The target is bacterial ferrous iron transport protein A.

Target sequence: MTQPEITLDQIRSGRTVRVVRIAGGWGIQQRLNQLGIHPADRIEVLRNGILGGPVLIRTHGIDMALGRGMARHVAVTADASKSGKPEADV

Starting nanobody, numbered sequentially along the chain: DVQLVESGGGLVQAGGSLGLSCAASGTTIRGNPVGWYRQAPGKQREMVATSYSDGAIEYADSAKGRFTISRDNAKNTVYLQMNSLKPEDTAVYYCNYVHPISRDIYKVYWGQGTQVTVSS

In silico complex, binder last:
């Protein structure tokens, strides 16, 4: 682990990342786990606009949006992606 | 039972114009984000334009100055006017609607898409 930890709310549109860990209390972890968001999952960011608003993602073939309060609990890293190159290596 | 139906796609020559519409049913789109996305073969679906709940509008760089998103709340419909079309604008265009389910969790609805083909 040579990269600084970044969160899903910081990832530019069009990037694919992998979940490193889920931060926060048990309730937040349960909510994200129920949405199918777990460590090692691949997440495709469809929209993270400069004006804010929910972060649109695709994971496991399912599209959803997370408010930035929830997205900041999802720590992510660059992904050696089979579908595209992650460029959000912060 | 939210449904989005796109229309207005078709074949157009480069430099031409095309107007897309997206009629929503089963919900009122006022007060929530709506947008237009496109997907060319072999590429990731990408944002083209987003209309936010507070009236702010965001465009992808590729759309700025050529495309205009607008809403008609009385018709529960969102539009994309596309001018100065280029062959690289060829894609299936999708509208979407982002609906709150609970705090910080939203459901994303998509239409079936409408094909836009720009020939030289």
């Amino acid at each position: 682990m040579t990269q600084p930890e970044i969160t899903l709310d910081q990832i530019r549109s069009g990037r694919t990342v992998r979940v490193v860990r889920i931060a926060g209390g048990w309730g937040i972890q349960q909510r994200l786990n129920q949405l199918g968001i777990h460590p090692a999952d691949r997440i495709e960011v469809l929209r993270n606009g400069i004006l804010g608003g929910p972060v649109l993602i695709r994971t496991h073939g399912i599209d959803m949006a997370l408010g930035r309060g929830m997205a900041r609990h999802v720590a992510v890293t660059a992904d050696a992606s089979k579908s595209g190159k992650p460029e959000a290596d912060v | 039972d939210v449904q989005l139906v796109e229309s207005g796609g078709g074949l157009v020559q480069a430099g031409g114009s095309l107007g897309l519409s997206c009629a929503a049913s089963g919900t009122t789109i006022r007060g929530n984000p709506v947008g237009w996305y496109r997907q060319a073969p072999g590429k990731q679906r990408e944002m083209v334009a987003t209309s936010y709940s507070d009236g702010a509008i965001e465009y992808a760089d590729s759309a700025k100055g050529r495309f205009t998103i607008s809403r008609d709340n009385a018709k529960n419909t969102v539009y994309l006017q596309m001018n100065s079309l280029k062959p690289e604008d060829t894609a299936v265009y999708y509208c979407n609607y982002v609906h709150p389910i609970s705090r910080d969790i939203y459901k994303v609805y998509w239409g079936q898409g409408t094909q836009v083909t720009v020939s030289s």

All structures and binding effects described here are computed estimates that only experiments could confirm.

## Variant 1: positions 58, 98 and 105

The binder receives Glu58Lys in CDR2, with Val98Arg and Ile105Leu in CDR3. Glu58 hydrogen-bonds to the backbone of target Ile50, Val98 grazes target Pro54, Leu56 and Ala65, and Ile105 rests against target Arg31 and Leu35.

The calculation strongly disfavors the combination and finds no reliable binding mode. Added positive charge may suit this arginine-bearing, partly hydrophobic surface poorly, but no edit can be singled out. The starting design stays.

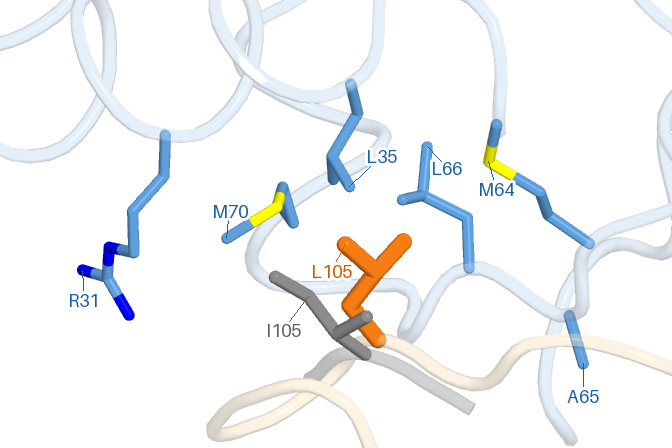
Ile105Leu near target Arg31, Leu35 and Met70, with the old side chain gray, the new one orange and target residues blue. Dashes in these pictures mark polar contacts in a single prediction; the discussion ignores those that don't recur across predictions.

## Variant 2: position 102

Ser102Glu replaces a CDR3 serine that hydrogen-bonds to Arg31, on a target helix.

The result is expected to be a stronger binder and becomes the best design so far. Glu102 forms a salt bridge with target Arg31. The opposite charges may help, though the gain could also come from replacing serine's small polar side chain.

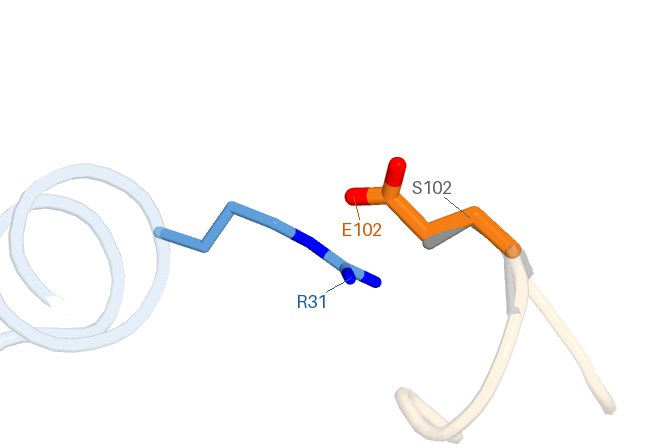
Ser102Glu beside target Arg31.

## Variant 3: positions 57 and 98

Ile57Val in CDR2 accompanies Val98Leu in CDR3. Both old residues are marginal contacts, Ile57 with target Leu51 and Val98 with target Arg47 and Ala65.

The modelled interaction gets stronger, and both edits are carried forward. Val57 remains peripheral, while Leu98 settles against target Pro54 and Ala65. Elsewhere, binder Gln44 gains a hydrogen bond to target Glu44, and binder Tyr106 loses contact with target Leu66. Leucine's longer reach into a nonpolar patch is a plausible explanation, although it is not tested alone.

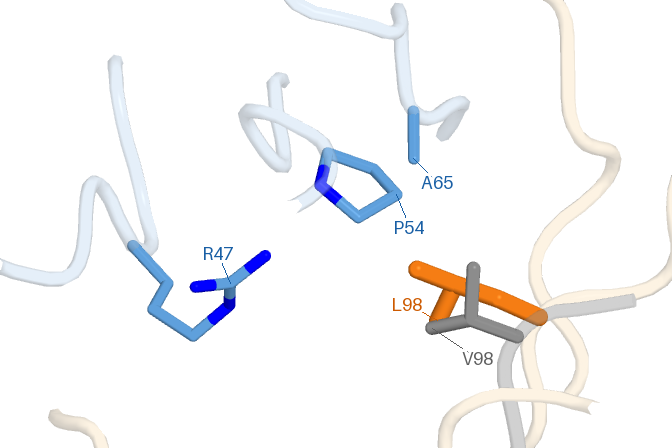
Val98Leu with target Arg47, Pro54 and Ala65.

## Variant 4: positions 54, 57 and 104

Asp54Asn and Val57Ile change CDR2, and Asp104Gly changes CDR3. Asp54 has no lasting target contact, and Val57 skims target Leu51. Asp104 makes a backbone hydrogen bond with target Gly67 and lies against that residue, Gly69 and Met70.

The predicted effect is positive, making this the best design so far. Gly104 keeps only the backbone bond, Asn54 stays clear of the target, and the restored Ile57 remains marginal. Binder Glu58 gains a salt bridge with target Arg47, while binder Tyr37 and Gln44 lose their hydrogen bonds to target Arg47 and Glu44, respectively. These shifts do not reveal which edit is responsible.

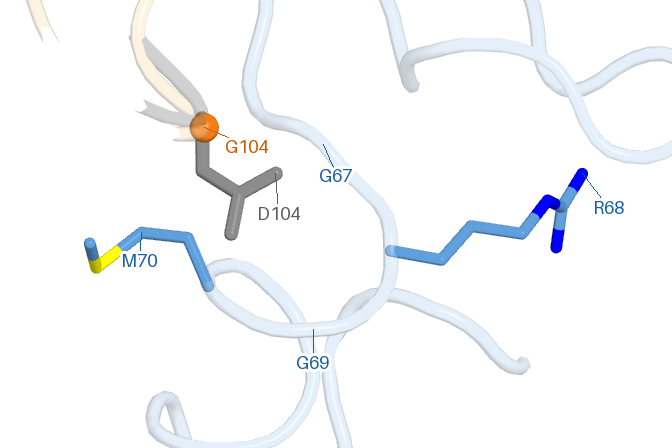
Asp104Gly beside target Gly67, Arg68, Gly69 and Met70.

## Variant 5: position 104

Gly104Leu puts a hydrophobic side chain where the binder's only contact is the backbone bond to target Gly67.

The modelled interaction is essentially unchanged, so glycine stays. Leu104 preserves the bond and adds contact with target Gly67, Gly69 and Met70. The extra surface brings no evident benefit, suggesting that the main chain does the useful work here.

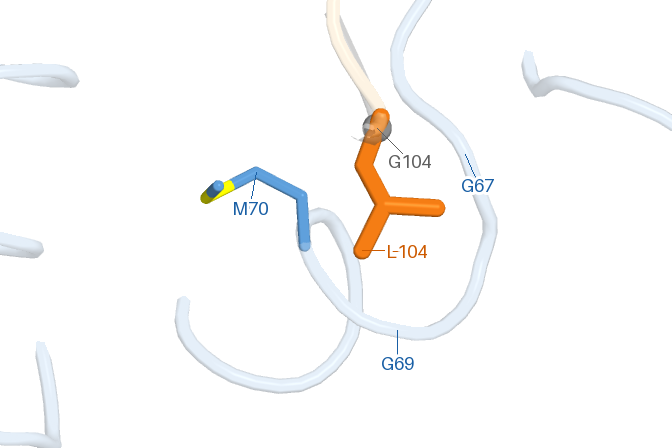
Gly104Leu beside target Gly67, Gly69 and Met70.

## Variant 6: positions 52 and 108

Tyr52Met in CDR2 is paired with Val108Trp in CDR3. Tyr52 lies against target loop residues Leu51 and Gly53, and Val108 against target strand residues Leu56, Asp63 and Met64.

The pair is predicted to be severely damaging and is dropped. No dependable complex emerges. Tryptophan may be too bulky for valine's place against the strands, and methionine lacks tyrosine's flat ring; either could account for the loss.

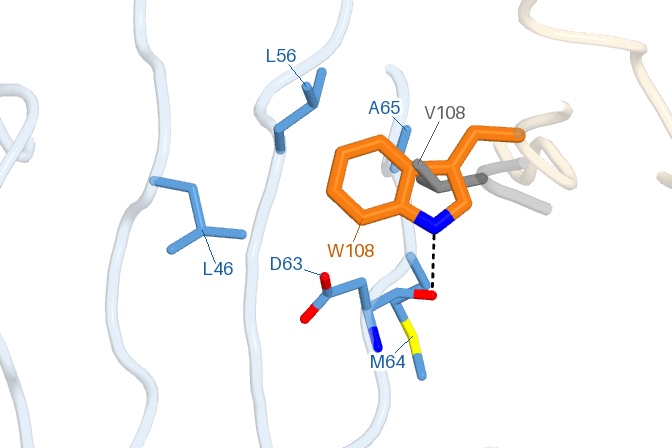
Val108Trp among target Leu56, Asp63, Met64 and Ala65.

## Variant 7: positions 103, 104 and 107

Arg103Pro, Gly104Asp and Lys107Leu all alter CDR3. Arg103 brushes target Met70, Gly104 bonds to the backbone of target Gly67, and Lys107 has no persistent contact.

The set is predicted to be tolerated, without a gain, and is not kept. Pro103 hydrogen-bonds through its backbone to target Arg31, Asp104 keeps the backbone bond and meets target Met70, and Leu107 grazes the target's Ile62 to Met64. Binder Tyr52, Leu98 and Ile105 add contacts, but binder Val108 and Trp110 lose target Leu56. Gains and losses may simply cancel.

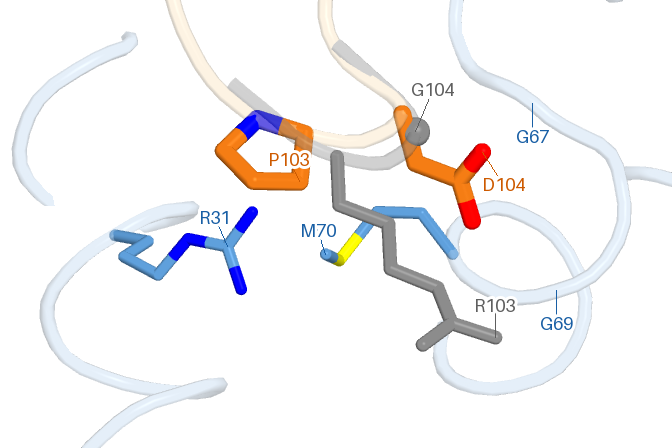
Gly104Asp and Arg103Pro near target Arg31, Gly67, Gly69 and Met70.

## Variant 8: position 102

Glu102Ala removes the binder carboxylate that forms a salt bridge with target Arg31.

The calculation rates the two about equally, and Glu102 stays. Ala102 still touches target Arg31, and binder Ile105 picks up target Leu66. The salt bridge therefore looks dispensable, and the earlier gain over serine cannot safely be credited to charge alone.

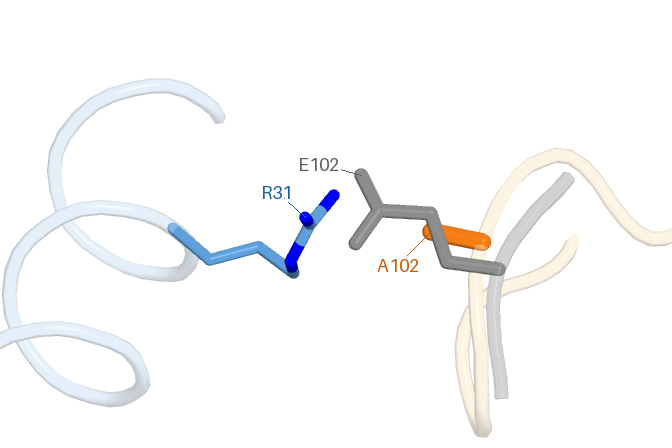
Glu102Ala beside target Arg31.

## Variant 9: position 105

Ile105Leu, now on its own, changes a CDR3 residue nestled against the target's helical Arg31, Leu35 and Met70.

This variant is expected to be a weaker binder, so isoleucine stays. Leu105 retains only target Leu35. Since the two side chains are equally large and both hydrophobic, shape is the likely cause: isoleucine branches closer to the backbone, which seems to fit this site better.

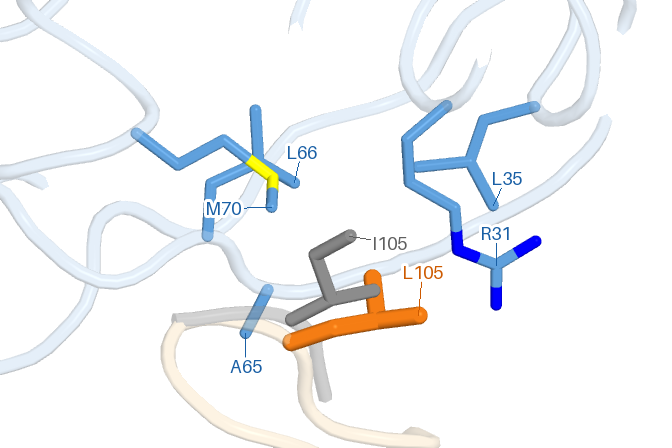
Ile105Leu with target Arg31, Leu35, Leu66 and Met70.

## Variant 10: positions 101 and 106

Ile101Leu and Tyr106Lys are made together in CDR3. Ile101 only grazes target Arg31. Tyr106 covers target Pro54 and Ala65 and shares a backbone hydrogen bond with the latter.

The predicted effect is strongly negative, and neither edit is kept. The model cannot place the binder with confidence. Tyr106Lys is the likelier cause, since it trades an aromatic ring on a nonpolar patch for a flexible, charged chain, but the pairing leaves this unproven.

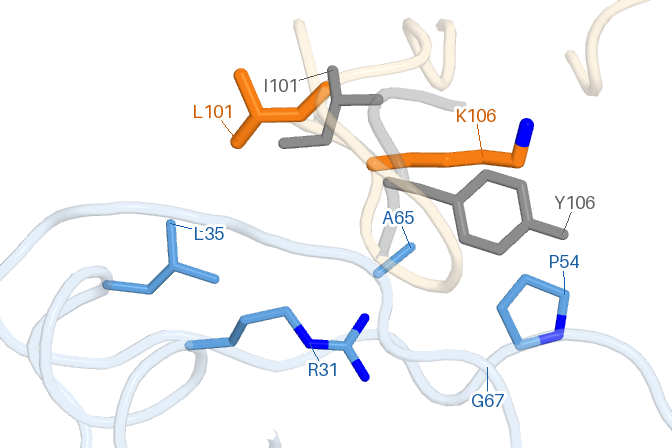
Tyr106Lys and Ile101Leu near target Arg31, Pro54 and Ala65.

## Variant 11: position 108

Val108Ser places a small polar residue where the binder's valine contacts target Leu56, Asp63 and Met64.

The modelled interaction gets weaker, and valine is retained. Ser108 touches only target Asp63. Target Arg47 also exchanges its salt bridge with binder Glu58 for a hydrogen bond with binder Tyr37. Lost hydrophobic contact with the target's strands probably explains the decline.

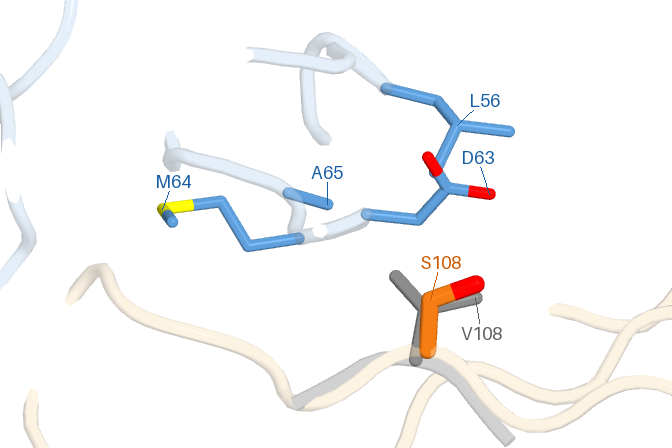
Val108Ser with target Leu56, Asp63, Met64 and Ala65.

## Variant 12: position 56

Ala56Ser adds a hydroxyl to a CDR2 residue that just reaches target Leu51.

The predicted effect is neutral, so Ala56 remains. Serine makes the same glancing contact, and this position probably lies too near the edge of the interface for so small a change to matter.

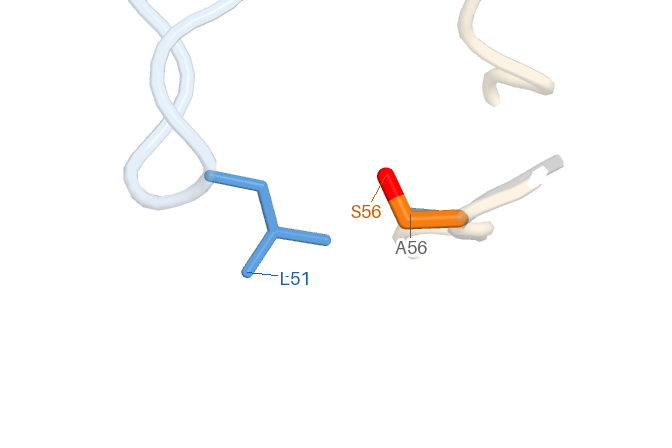
Ala56Ser beside target Leu51.

## Variant 13: position 104

Gly104Asn introduces a polar amide at the binder residue whose backbone pairs with target Gly67.

The edit is predicted to be tolerated but offers no advantage, and glycine stays. Asn104 holds the backbone bond and leans on target Gly67 and Gly69. As with leucine, the side-chain contacts appear to add little.

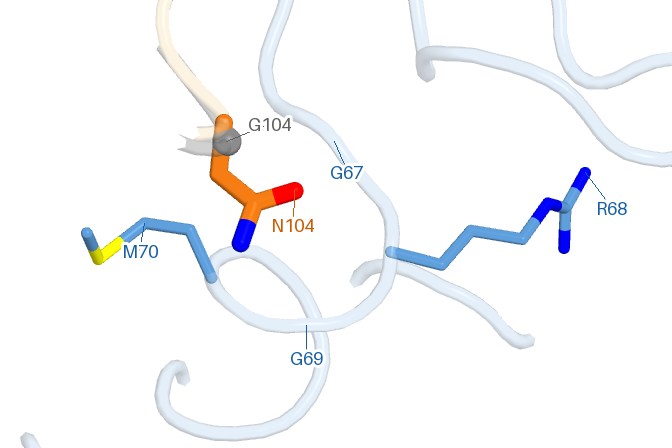
Gly104Asn beside target Gly67, Arg68, Gly69 and Met70.

## Variant 14: positions 98, 101 and 108

Leu98Arg, Ile101Leu and Val108Ile change CDR3. Leu98 sits against target Pro54 and Ala65, Ile101 brushes target Arg31, and Val108 meets target Leu56, Asp63 and Met64.

The combination is heavily disfavored by the calculation and is set aside. It yields no trustworthy binding geometry. Putting arginine's charge on a nonpolar patch is the most obvious liability, though the two conservative edits could contribute, since even an isomer swap matters at binder position 105.

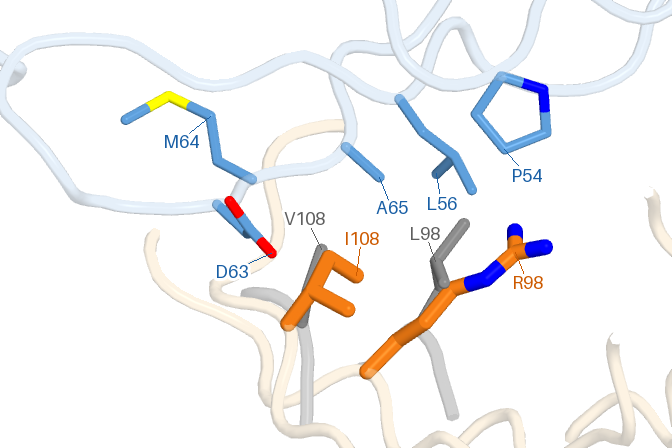
Val108Ile and Leu98Arg near target Pro54, Leu56, Met64 and Ala65.

## Variant 15: positions 98 and 104

Leu98Ile is combined with Gly104Lys. In the best design so far, Leu98 contacts target Pro54 and Ala65, and Gly104 bonds to the backbone of target Gly67.

This variant is expected to be a much weaker binder and is not carried forward. Lys104 keeps the backbone bond, but Ile98 merely grazes target Arg47 and Ala65. Binder Pro33 loses target Pro54, binder Tyr52 loses target Gly53, and binder Glu58 loses its salt bridge with target Arg47. Isoleucine may fall short of leucine's reach, much as valine does, although lysine's charge near target Arg31 and Arg68 could also hurt.

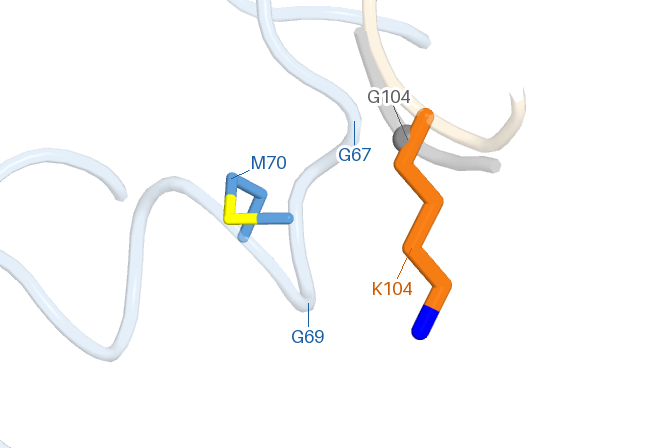
Gly104Lys beside target Gly67, Gly69 and Met70.

## Variant 16: position 101

Ile101Val shortens a CDR3 side chain that lightly touches target Arg31.

Predicted binding stays about level, and Ile101 is kept. Val101 has no consistent target contact, which suggests that the original touch contributes little.

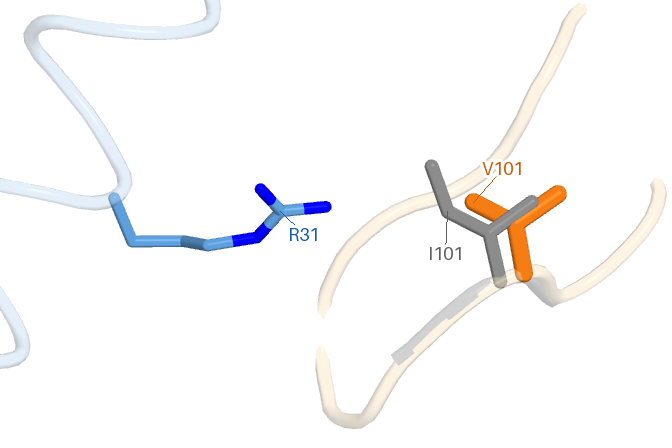
Ile101Val near target Arg31.

## Variant 17: positions 52 and 98

Tyr52Asp and Leu98Lys introduce charges into CDR2 and CDR3. Tyr52 rests on target Leu51 and Gly53, and Leu98 on target Pro54 and Ala65.

The predicted effect is sharply negative, and both edits are dropped. No convincing bound arrangement is found. Each edit replaces a largely nonpolar contact with a group that is costly to remove from water, so either or both may be responsible.

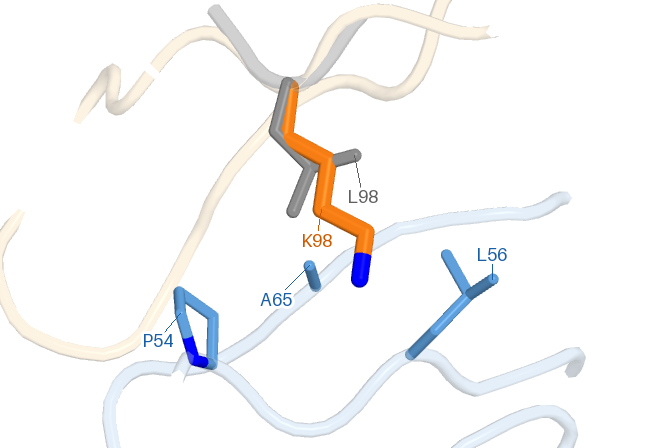
Leu98Lys near target Pro54, Leu56 and Ala65, with the variant laid onto the earlier design's pose.

## The overall design and the target's preferences

Variant 4 is the best overall. It differs from the start by Asp54Asn, Val98Leu, Ser102Glu and Asp104Gly, has a confidently modelled interface, and is expected to be a much stronger binder.

Final sequence: DVQLVESGGGLVQAGGSLGLSCAASGTTIRGNPVGWYRQAPGKQREMVATSYSNGAIEYADSAKGRFTISRDNAKNTVYLQMNSLKPEDTAVYYCNYLHPIERGIYKVYWGQGTQVTVSS

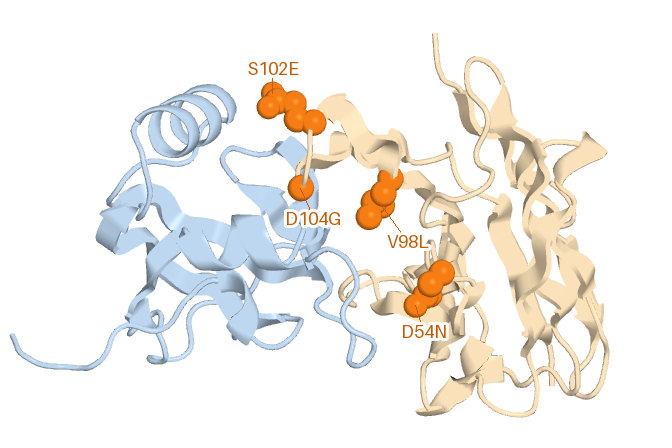
The whole final complex, with the target pale blue, the binder pale orange and side chains that differ from the start as orange spheres.

The predictions favor a CDR3 that combines backbone hydrogen bonds, from binder Gly104 to target Gly67 and binder Tyr106 to target Ala65, with closely fitted hydrophobic side chains. Single edits support isoleucine at binder position 105, against target Arg31, Leu35 and Met70, and a compact nonpolar residue such as valine at 108, against target Leu56 and Met64. Combined edits point less firmly to binder Leu98 and Tyr106 over target Pro54 and Ala65, and binder Tyr52 over target Leu51 and Gly53.

Around this core, the model pairs binder Glu58 with target Arg47 and the backbone of Ile50. In the binder's framework, Tyr37 and Met47 flank target Arg47, and Trp110 hydrogen-bonds to target Asp63, though none of these framework residues is varied. Binder position 102 does about equally well with glutamate or alanine, 104 accepts glycine, leucine or asparagine, and 56 and 101 tolerate the small changes tried.

The calculations argue against leucine at binder position 105 and serine at 108. With the caveat that these edits only appear in combinations, they also discourage positive charge at 58, 98, 104 or 106, a bulky ring at 108, and replacing Tyr52 or Leu98, even with another hydrophobic residue.